The starting design is a 123-residue nanobody directed at the small subunit of exodeoxyribonuclease 7 from Corynebacterium nuruki. Each reported effect rests on an assessment of a predicted interface, so structures and outcomes alike are computed rather than measured.

Target sequence: MTEPTQQQTFRPLDDLSYEQARDELVEVVKILELGQMSLDESLRYWERGEELAAYCGRYLDGASKKVEEALARRDGEGQGREQGPEQGQA

Starting design: QVQLQESGGGLVQAGGSLRLSCAASERLLNLLAMGWFRQAPGREREFLAQIRIYTDSKYYAESVKDRTTISRDNAKNTVYLEMNNLNADDTGIYFCAASKILSYGPADDYDYWGQGTQVTVSS

Here is the predicted structure of the unmutated complex.
């Protein structure tokens, strides 16, 4: 217990909202930058940071794609259009 | 190795407020999280609040979030708990806890505990 540090178990990425993953990424970066830990602990946090960064990137790419698809569907519903990206039609 | 000492407990009138302090034996920046718990007689420890040291993010149990504030003073290596509008159900021993790993809330995530300070709410 006192000699060995408690082993870190990370919450599954699928259980995190984008905001939660972003906030945890910020925390992990600060822990790596300023924290004092063993090499093994540092590697675990570093890997987690990479996973969080990738998750946030994929999430943002997915959100961007959903916006593009929503705009295309509004054009396809026989509605307005060139006025503003969200209101595709008429 | 982290030693935690709570203070500020005692007798408080119903409807009143309390402010507890938890002094750590190390710099707060050597920790990742600090939390407050309480235990009424014959009951299990109950999570109240957590502060994440490097981000200053604060989390509260739903039952007390509207009247509870956690804060810290890095220069004094101290974390505080303020709670308003006290009632008899707030009577118990209040514990400070600390973690050197990323904590998601439950008591098992904390390796270091203070001795506790008694808070008694009277009418």
């Amino acid at each position: 217990m006192t000699e060995p540090t408690q082993q870190q178990t990370f919450r599954p990425l699928d259980d995190l909202s984008y905001e939660q993953a972003r906030d945890e990424l910020v925390e992990v970066v600060k822990i790596l930058e300023l924290g004092q830990m063993s090499l093994d602990e540092s590697l675990r946090y570093w890997e987690r940071g990479e996973e969080l960064a990738a998750y946030c990137g994929r999430y943002l790419d997915g959100a961007s794609k959903k916006v593009e698809e929503a705009l295309a569907r509004r054009d396809g519903e026989g509605q307005g259009r060139e006025q503003g990206p969200e209101q595709g039609q008429a | 190795q982290v030693q935690l000492q709570e203070s500020g407990g005692g007798l408080v009138q119903a409807g009143g407020s309390l402010r507890l302090s938890c002094a750590a034996s190390e710099r707060l920046l050597n920790l990742l999280a600090m939390g407050w718990f309480r235990q009424a007689p014959g009951r299990e420890r109950e999570f109240l609040a957590q502060i994440r040291i490097y981000t200053d993010s604060k989390y509260y149990a739903e039952s007390v979030k509207d009247r509870t504030t956690i804060s810290r003073d890095n220069a004094k290596n101290t974390v505080y708990l303020e709670m308003n509008n006290l009632n008899a159900d707030d009577t118990g021993i209040y514990f400070c806890a600390a973690s050197k790993i990323l904590s998601y809330g439950p008591a098992d995530d904390y390796d270091y505990w203070g001795q506790g300070t008694q808070v008694t709410v009277s009418s």

Numbering runs sequentially along each chain, not by an antibody scheme. The nanobody lies across a target helix and a loop near the N-terminus. In CDR1, L32 touches target I31. In CDR2, R52 forms a salt bridge with target E27, Y54 rests on target K30 and L34, and T55 meets target V26 and E27. In CDR3, I101 contacts target Q8, while L102 makes backbone hydrogen bonds to target Q8 and Y45 and nestles among F10, E24, E27 and Y45. Binder Y104 lies against target F10, R11 and E24, hydrogen bonding to the last. Each mutant is compared with the working design, the best found so far.

## Mutant 1: positions 104 and 111

Changing Y to Q at position 104 and D to Y at position 111 is predicted to weaken binding. No reliable pose emerges. Glutamine can hydrogen bond but lacks the ring that lay against target F10 and R11. Position 111 had no stable contact, so the lost ring is the likelier, though unisolated, cause.

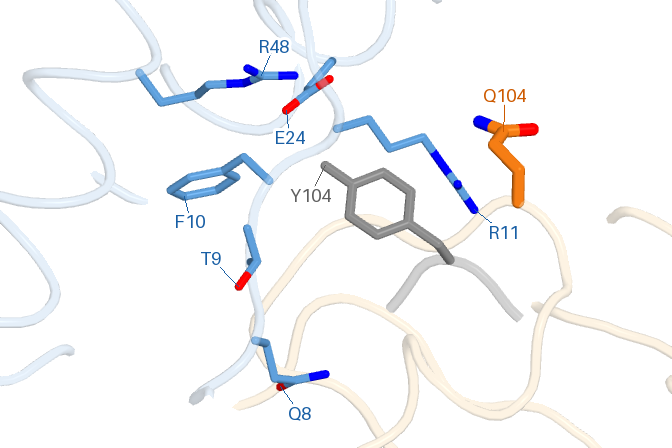
Y to Q at position 104 near target F10, R11 and E24, with the old side chain gray, the new one orange and target residues blue. Each close-up shows one of several predicted models, with close polar atoms joined by dashes; the text follows the consensus of the predictions, so the two can differ.

## Mutant 2: positions 104 and 108

With Y to R at position 104 and D to N at position 108, the mutant looks like a far worse binder in the prediction. Its placement is uncertain. Arginine might pair with target E24, but it would also bring positive charge near target R11. Binder D108 had no lasting contact.

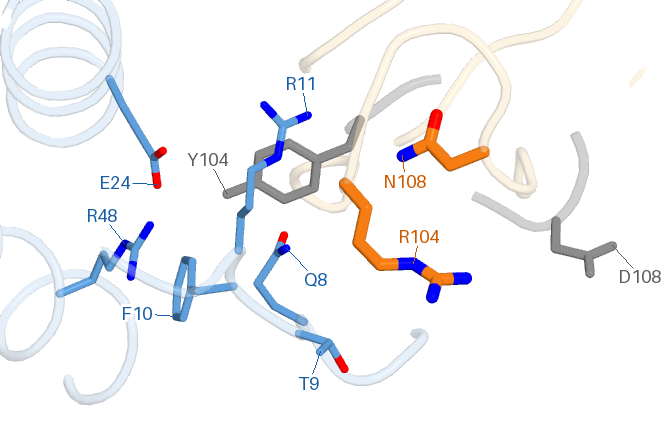
Y to R at position 104 and D to N at position 108, laid onto the earlier pose near target F10, R11 and E24.

## Mutant 3: position 54

Y to L at position 54 gives a roughly equivalent predicted binder, and tyrosine stays. Leucine keeps the contacts with target K30 and L34 and adds I31, while binder L102 trades target F10 for I31. Nonpolar contact seems sufficient here, without a ring or hydroxyl.

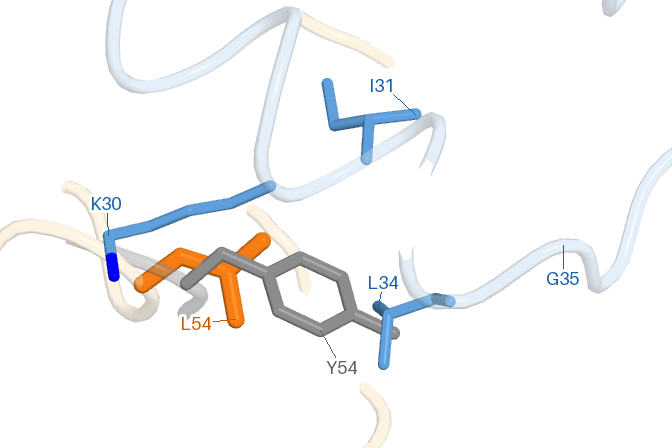
Y to L at position 54 beside target K30, I31 and L34.

## Mutant 4: position 104

The computed outcome of Y to V at position 104 is a large loss. The complex no longer settles into a dependable pose. Short, branched valine can neither hydrogen bond to target E24 through its side chain nor, presumably, span F10 and R11. This single change shows that position 104 matters by itself.

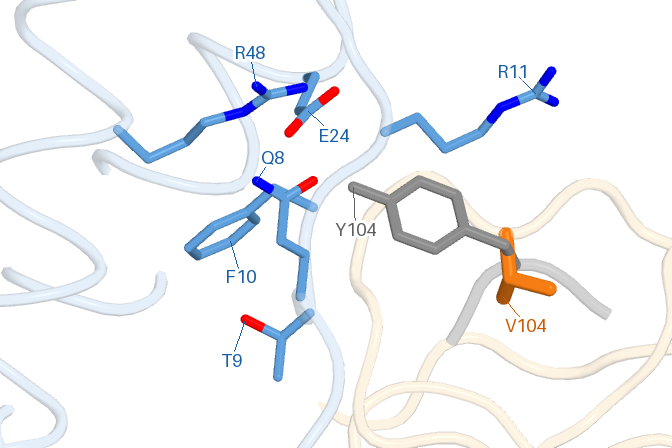
Y to V at position 104 near target F10, R11 and E24.

## Mutant 5: positions 32, 102 and 104

If L to I at position 32, L to A at position 102 and Y to N at position 104 are made, the nanobody is expected to bind far worse. No credible pose remains. Both CDR3 side chains shrink where they met target F10 and E24, and the residue facing target I31 changes shape, so the causes cannot be separated.

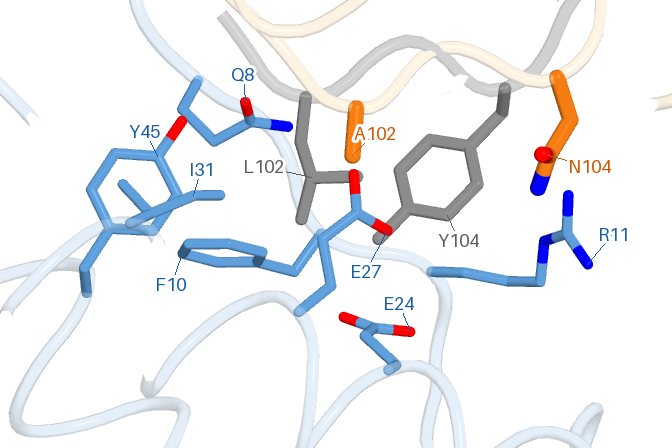
L to A at position 102 and Y to N at position 104, laid onto the earlier pose near target F10, E24 and Y45.

## Mutant 6: position 32

L to Y at position 32 greatly weakens predicted binding. Leucine made a nonpolar contact with target I31, whereas the mutant cannot be placed with confidence. The larger, rigid ring may not fit this space.

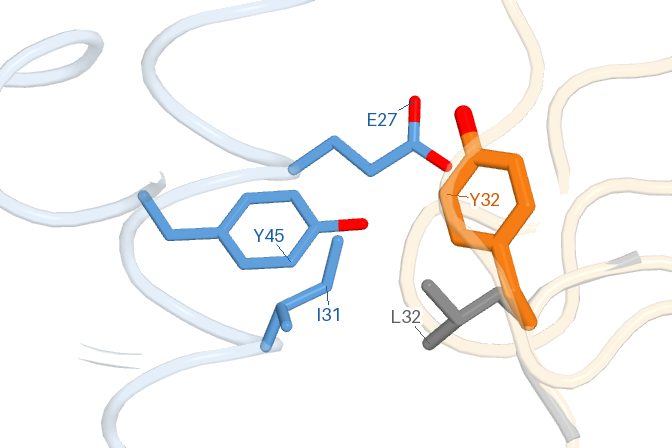
L to Y at position 32, laid onto the earlier pose near target E27, I31 and Y45.

## Mutant 7: positions 102, 106 and 111

The mutant with L to I at position 102, P to N at position 106 and D to N at position 111 looks like a better binder in the model. It becomes the working design. Isoleucine keeps the backbone bond to target Q8 and the packing on E24 and E27, exchanging F10 and Y45 for side-on contact with Q8 and I31. Binder S57 gains a hydrogen bond to target D23, while binder Y54 leaves target L34 and binder T55 leaves target E27. Neither asparagine touches the target consistently, but either could influence the loop, so the credit remains unassigned.

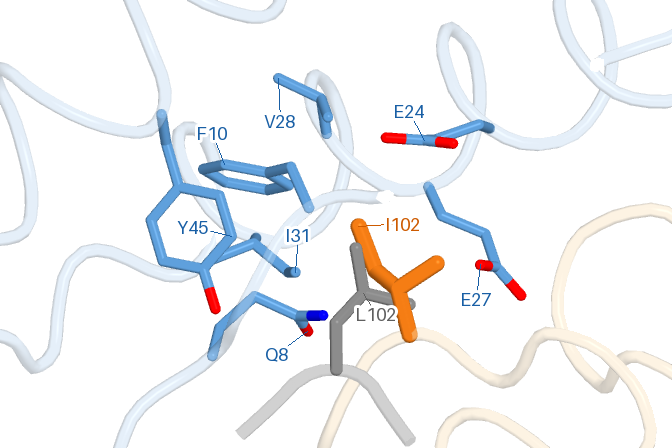
L to I at position 102 among target Q8, E24, E27 and I31.

## Mutant 8: position 32

Relative to the working design, L to G at position 32 makes a much poorer predicted binder. The side chain that met target I31 is gone, and the pose is unresolved. Since tyrosine also fares badly, this position appears to need a nonpolar group of about leucine's size.

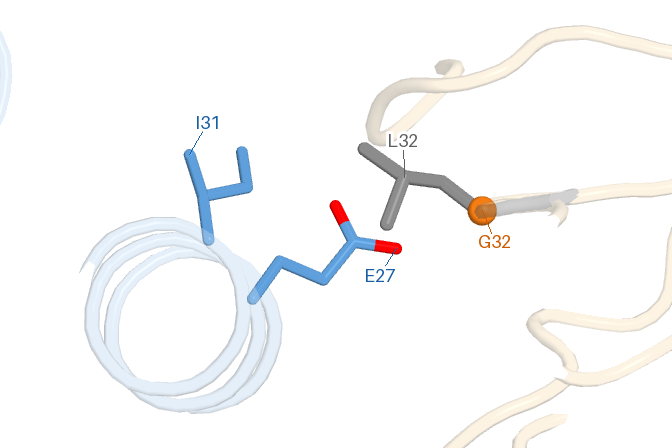
L to G at position 32, laid onto the earlier pose near target E27 and I31.

## Mutant 9: position 55

For T to A at position 55, the modelled outcome is a large improvement, and the change is carried forward. Threonine touched target V26, whereas alanine sits against D23. Binder Y59 now reaches target Q20, and binder R52 loses its packing on target E27 but retains the salt bridge. The smaller side chain plausibly lets CDR2 settle more closely along the helix.

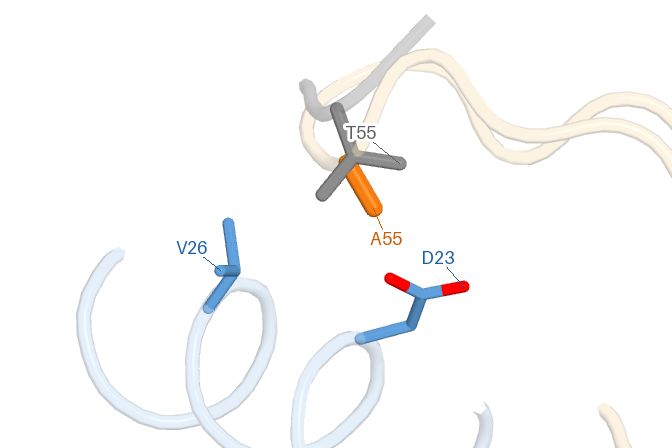
T to A at position 55 beside target D23 and V26.

## Mutant 10: positions 32, 54 and 104

With L to N at position 32, Y to N at position 54 and Y to R at position 104, the nanobody is expected to bind far worse. No trustworthy pose is found. Polar groups replace the packing on target I31 and K30. Binder Y104, which by now also touches target L16 and bonds to the R11 backbone, is lost too. Any of these could contribute.

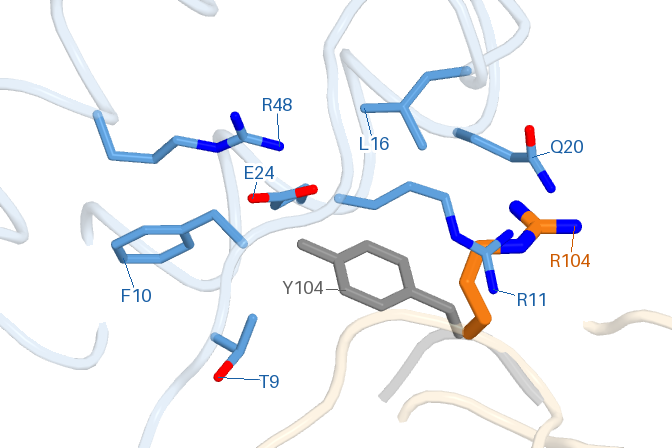
Y to R at position 104, laid onto the earlier pose near target R11, L16 and E24.

## Mutant 11: positions 54, 102 and 112

Combining Y to W at position 54, I to Y at position 102 and Y to V at position 112 sharply weakens computed binding. The arrangement becomes uncertain. Tyrosine may crowd the space between target Q8, E24 and I31, although the larger ring at target K30, or the change at noncontacting binder position 112, could also matter.

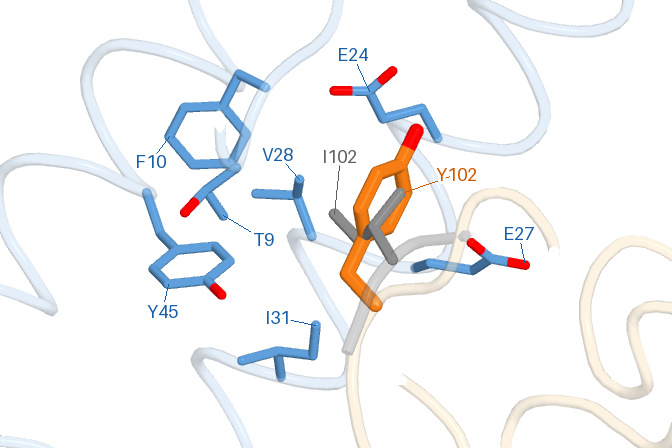
I to Y at position 102 near target E24, E27 and I31.

## Mutant 12: positions 52, 59 and 102

The mutant carrying R to N at position 52, Y to R at position 59 and I to S at position 102 is modelled as a far worse binder. It has no well-defined pose. The changes remove the charge paired with target E27, the tyrosine that touched Q20 and bonded to D23, and the nonpolar bulk against I31. Their separate costs are unknown.

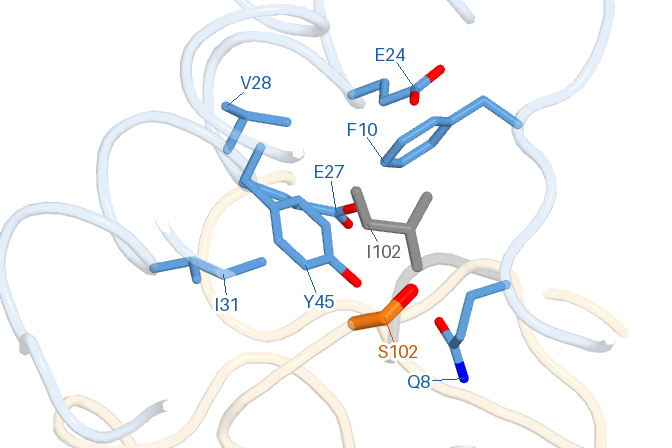
I to S at position 102 near target Q8, E24 and I31.

## Mutant 13: positions 52, 57 and 101

R to T at position 52, S to G at position 57 and I to V at position 101 together make a much poorer predicted binder. The pose shifts. Threonine hydrogen bonds to target E27 in place of the salt bridge, glycine only grazes D23, and valine moves onto Y45. Binder Y54 and A55 gain backbone bonds to target E27, but binder Y59 loses target Q20 and D23, and binder I102 loses its bond to target Q8. The new bonds apparently cannot replace the old.

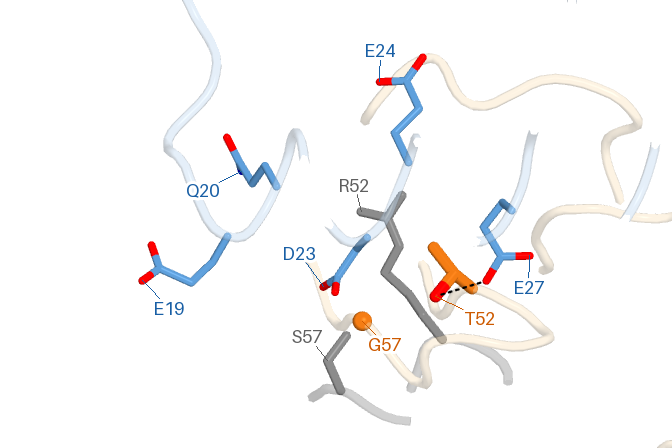
R to T at position 52 and S to G at position 57 near target D23 and E27.

## Mutant 14: positions 55, 100 and 101

The predicted result of A to T at position 55, K to P at position 100 and I to P at position 101 is a large loss. The restored threonine touches target V26 and D23 and even hydrogen bonds to D23. Position 100 remains without a stable contact, and position 101 still only brushes target Q8. The contacts do not explain the loss, but it agrees with the earlier preference for alanine, and consecutive prolines may also constrain CDR3.

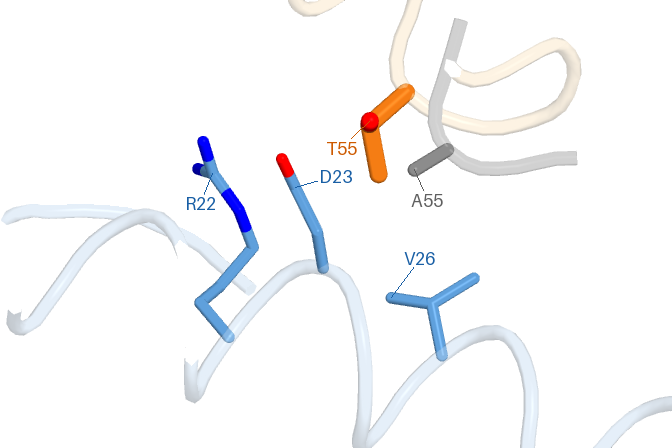
A to T at position 55 near target R22, D23 and V26.

## Mutant 15: positions 105 and 109

If G to D at position 105 and D to E at position 109 are made, the nanobody is expected to bind better. Both enter the working design. Neither position had a steady contact, and both now form salt bridges with target R11, glutamate presumably helped by its extra reach. Binder Y59 bonds to the target Q20 backbone. Binder Y104 shifts onto target Q20, giving up its packing on F10 and E24 and its bond to the R11 backbone. Charge pairing probably drives the gain, though neither change is tested alone.

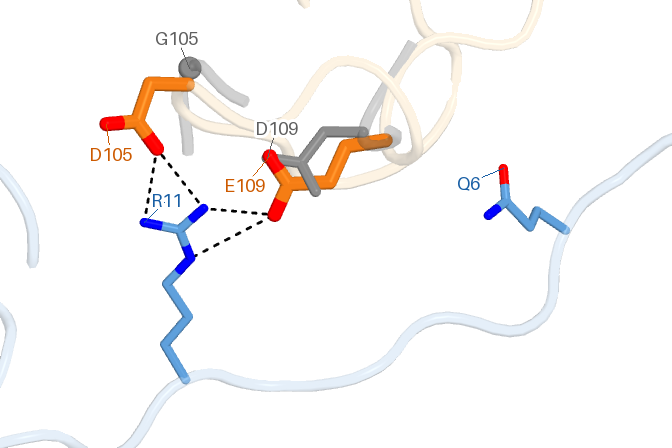
G to D at position 105 and D to E at position 109 near target Q6 and R11.

## Mutant 16: position 104

Y to H at position 104 greatly weakens predicted binding. Yet histidine retains the packing on target R11, L16 and Q20 and the hydrogen bond to E24, and binder R52 regains packing on target E27. The contacts therefore leave the loss unexplained. Tyrosine's particular combination of ring size and hydroxyl reach may matter, which would fit every replacement tried here.

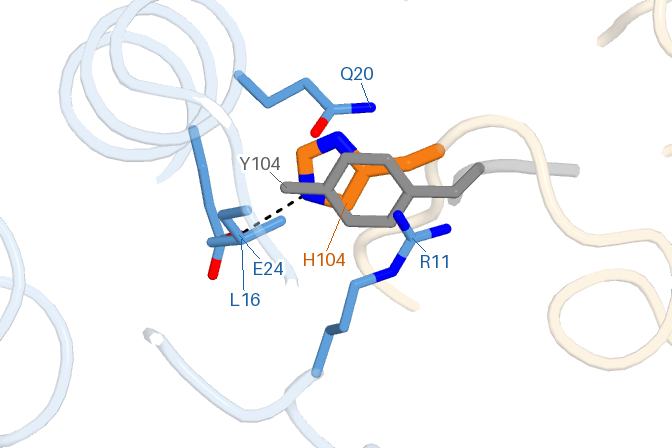
Y to H at position 104 among target R11, L16, Q20 and E24.

## The resulting design

The best design overall is mutant 15, which carries A55, I102, D105, N106, E109 and N111. It is predicted to bind far better than the starting design, with a confidently modelled interface.

Final design: QVQLQESGGGLVQAGGSLRLSCAASERLLNLLAMGWFRQAPGREREFLAQIRIYADSKYYAESVKDRTTISRDNAKNTVYLEMNNLNADDTGIYFCAASKIISYDNADEYNYWGQGTQVTVSS

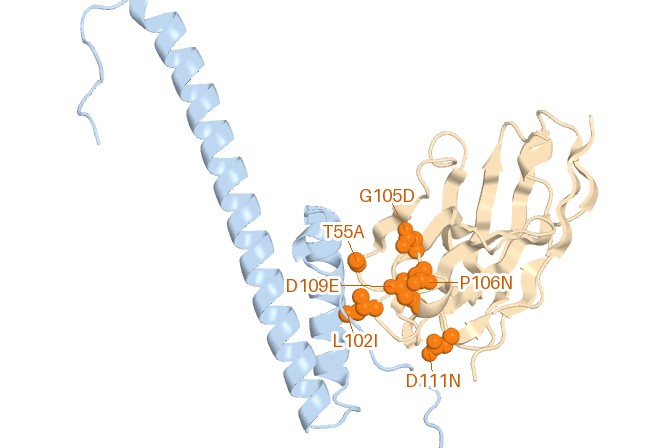
The whole final complex, with the target pale blue, the binder pale orange and side chains differing from the start as orange spheres.

The predictions favor a binder that grips both the target's helix and its N-terminal loop. Along the helix, they favor leucine at position 32 against target I31 and a small alanine at 55 against target D23. Binder R52 supplies positive charge for target E27, and binder S57 and Y59 offer hydroxyls to target D23, although these residues were changed only in combinations. Position 54 accepts tyrosine or leucine against target K30.

In CDR3, the predictions favor an aliphatic residue at 102 with its backbone bonded to target Q8, tyrosine at 104 bonded to target E24, and acidic side chains at 105 and 109 paired with target R11. They most clearly disfavor replacing Y104, putting glycine or tyrosine at 32, and keeping threonine at 55. Less certainly, they argue against very small or aromatic residues at 102, prolines at 100 and 101, and giving up the charge at 52.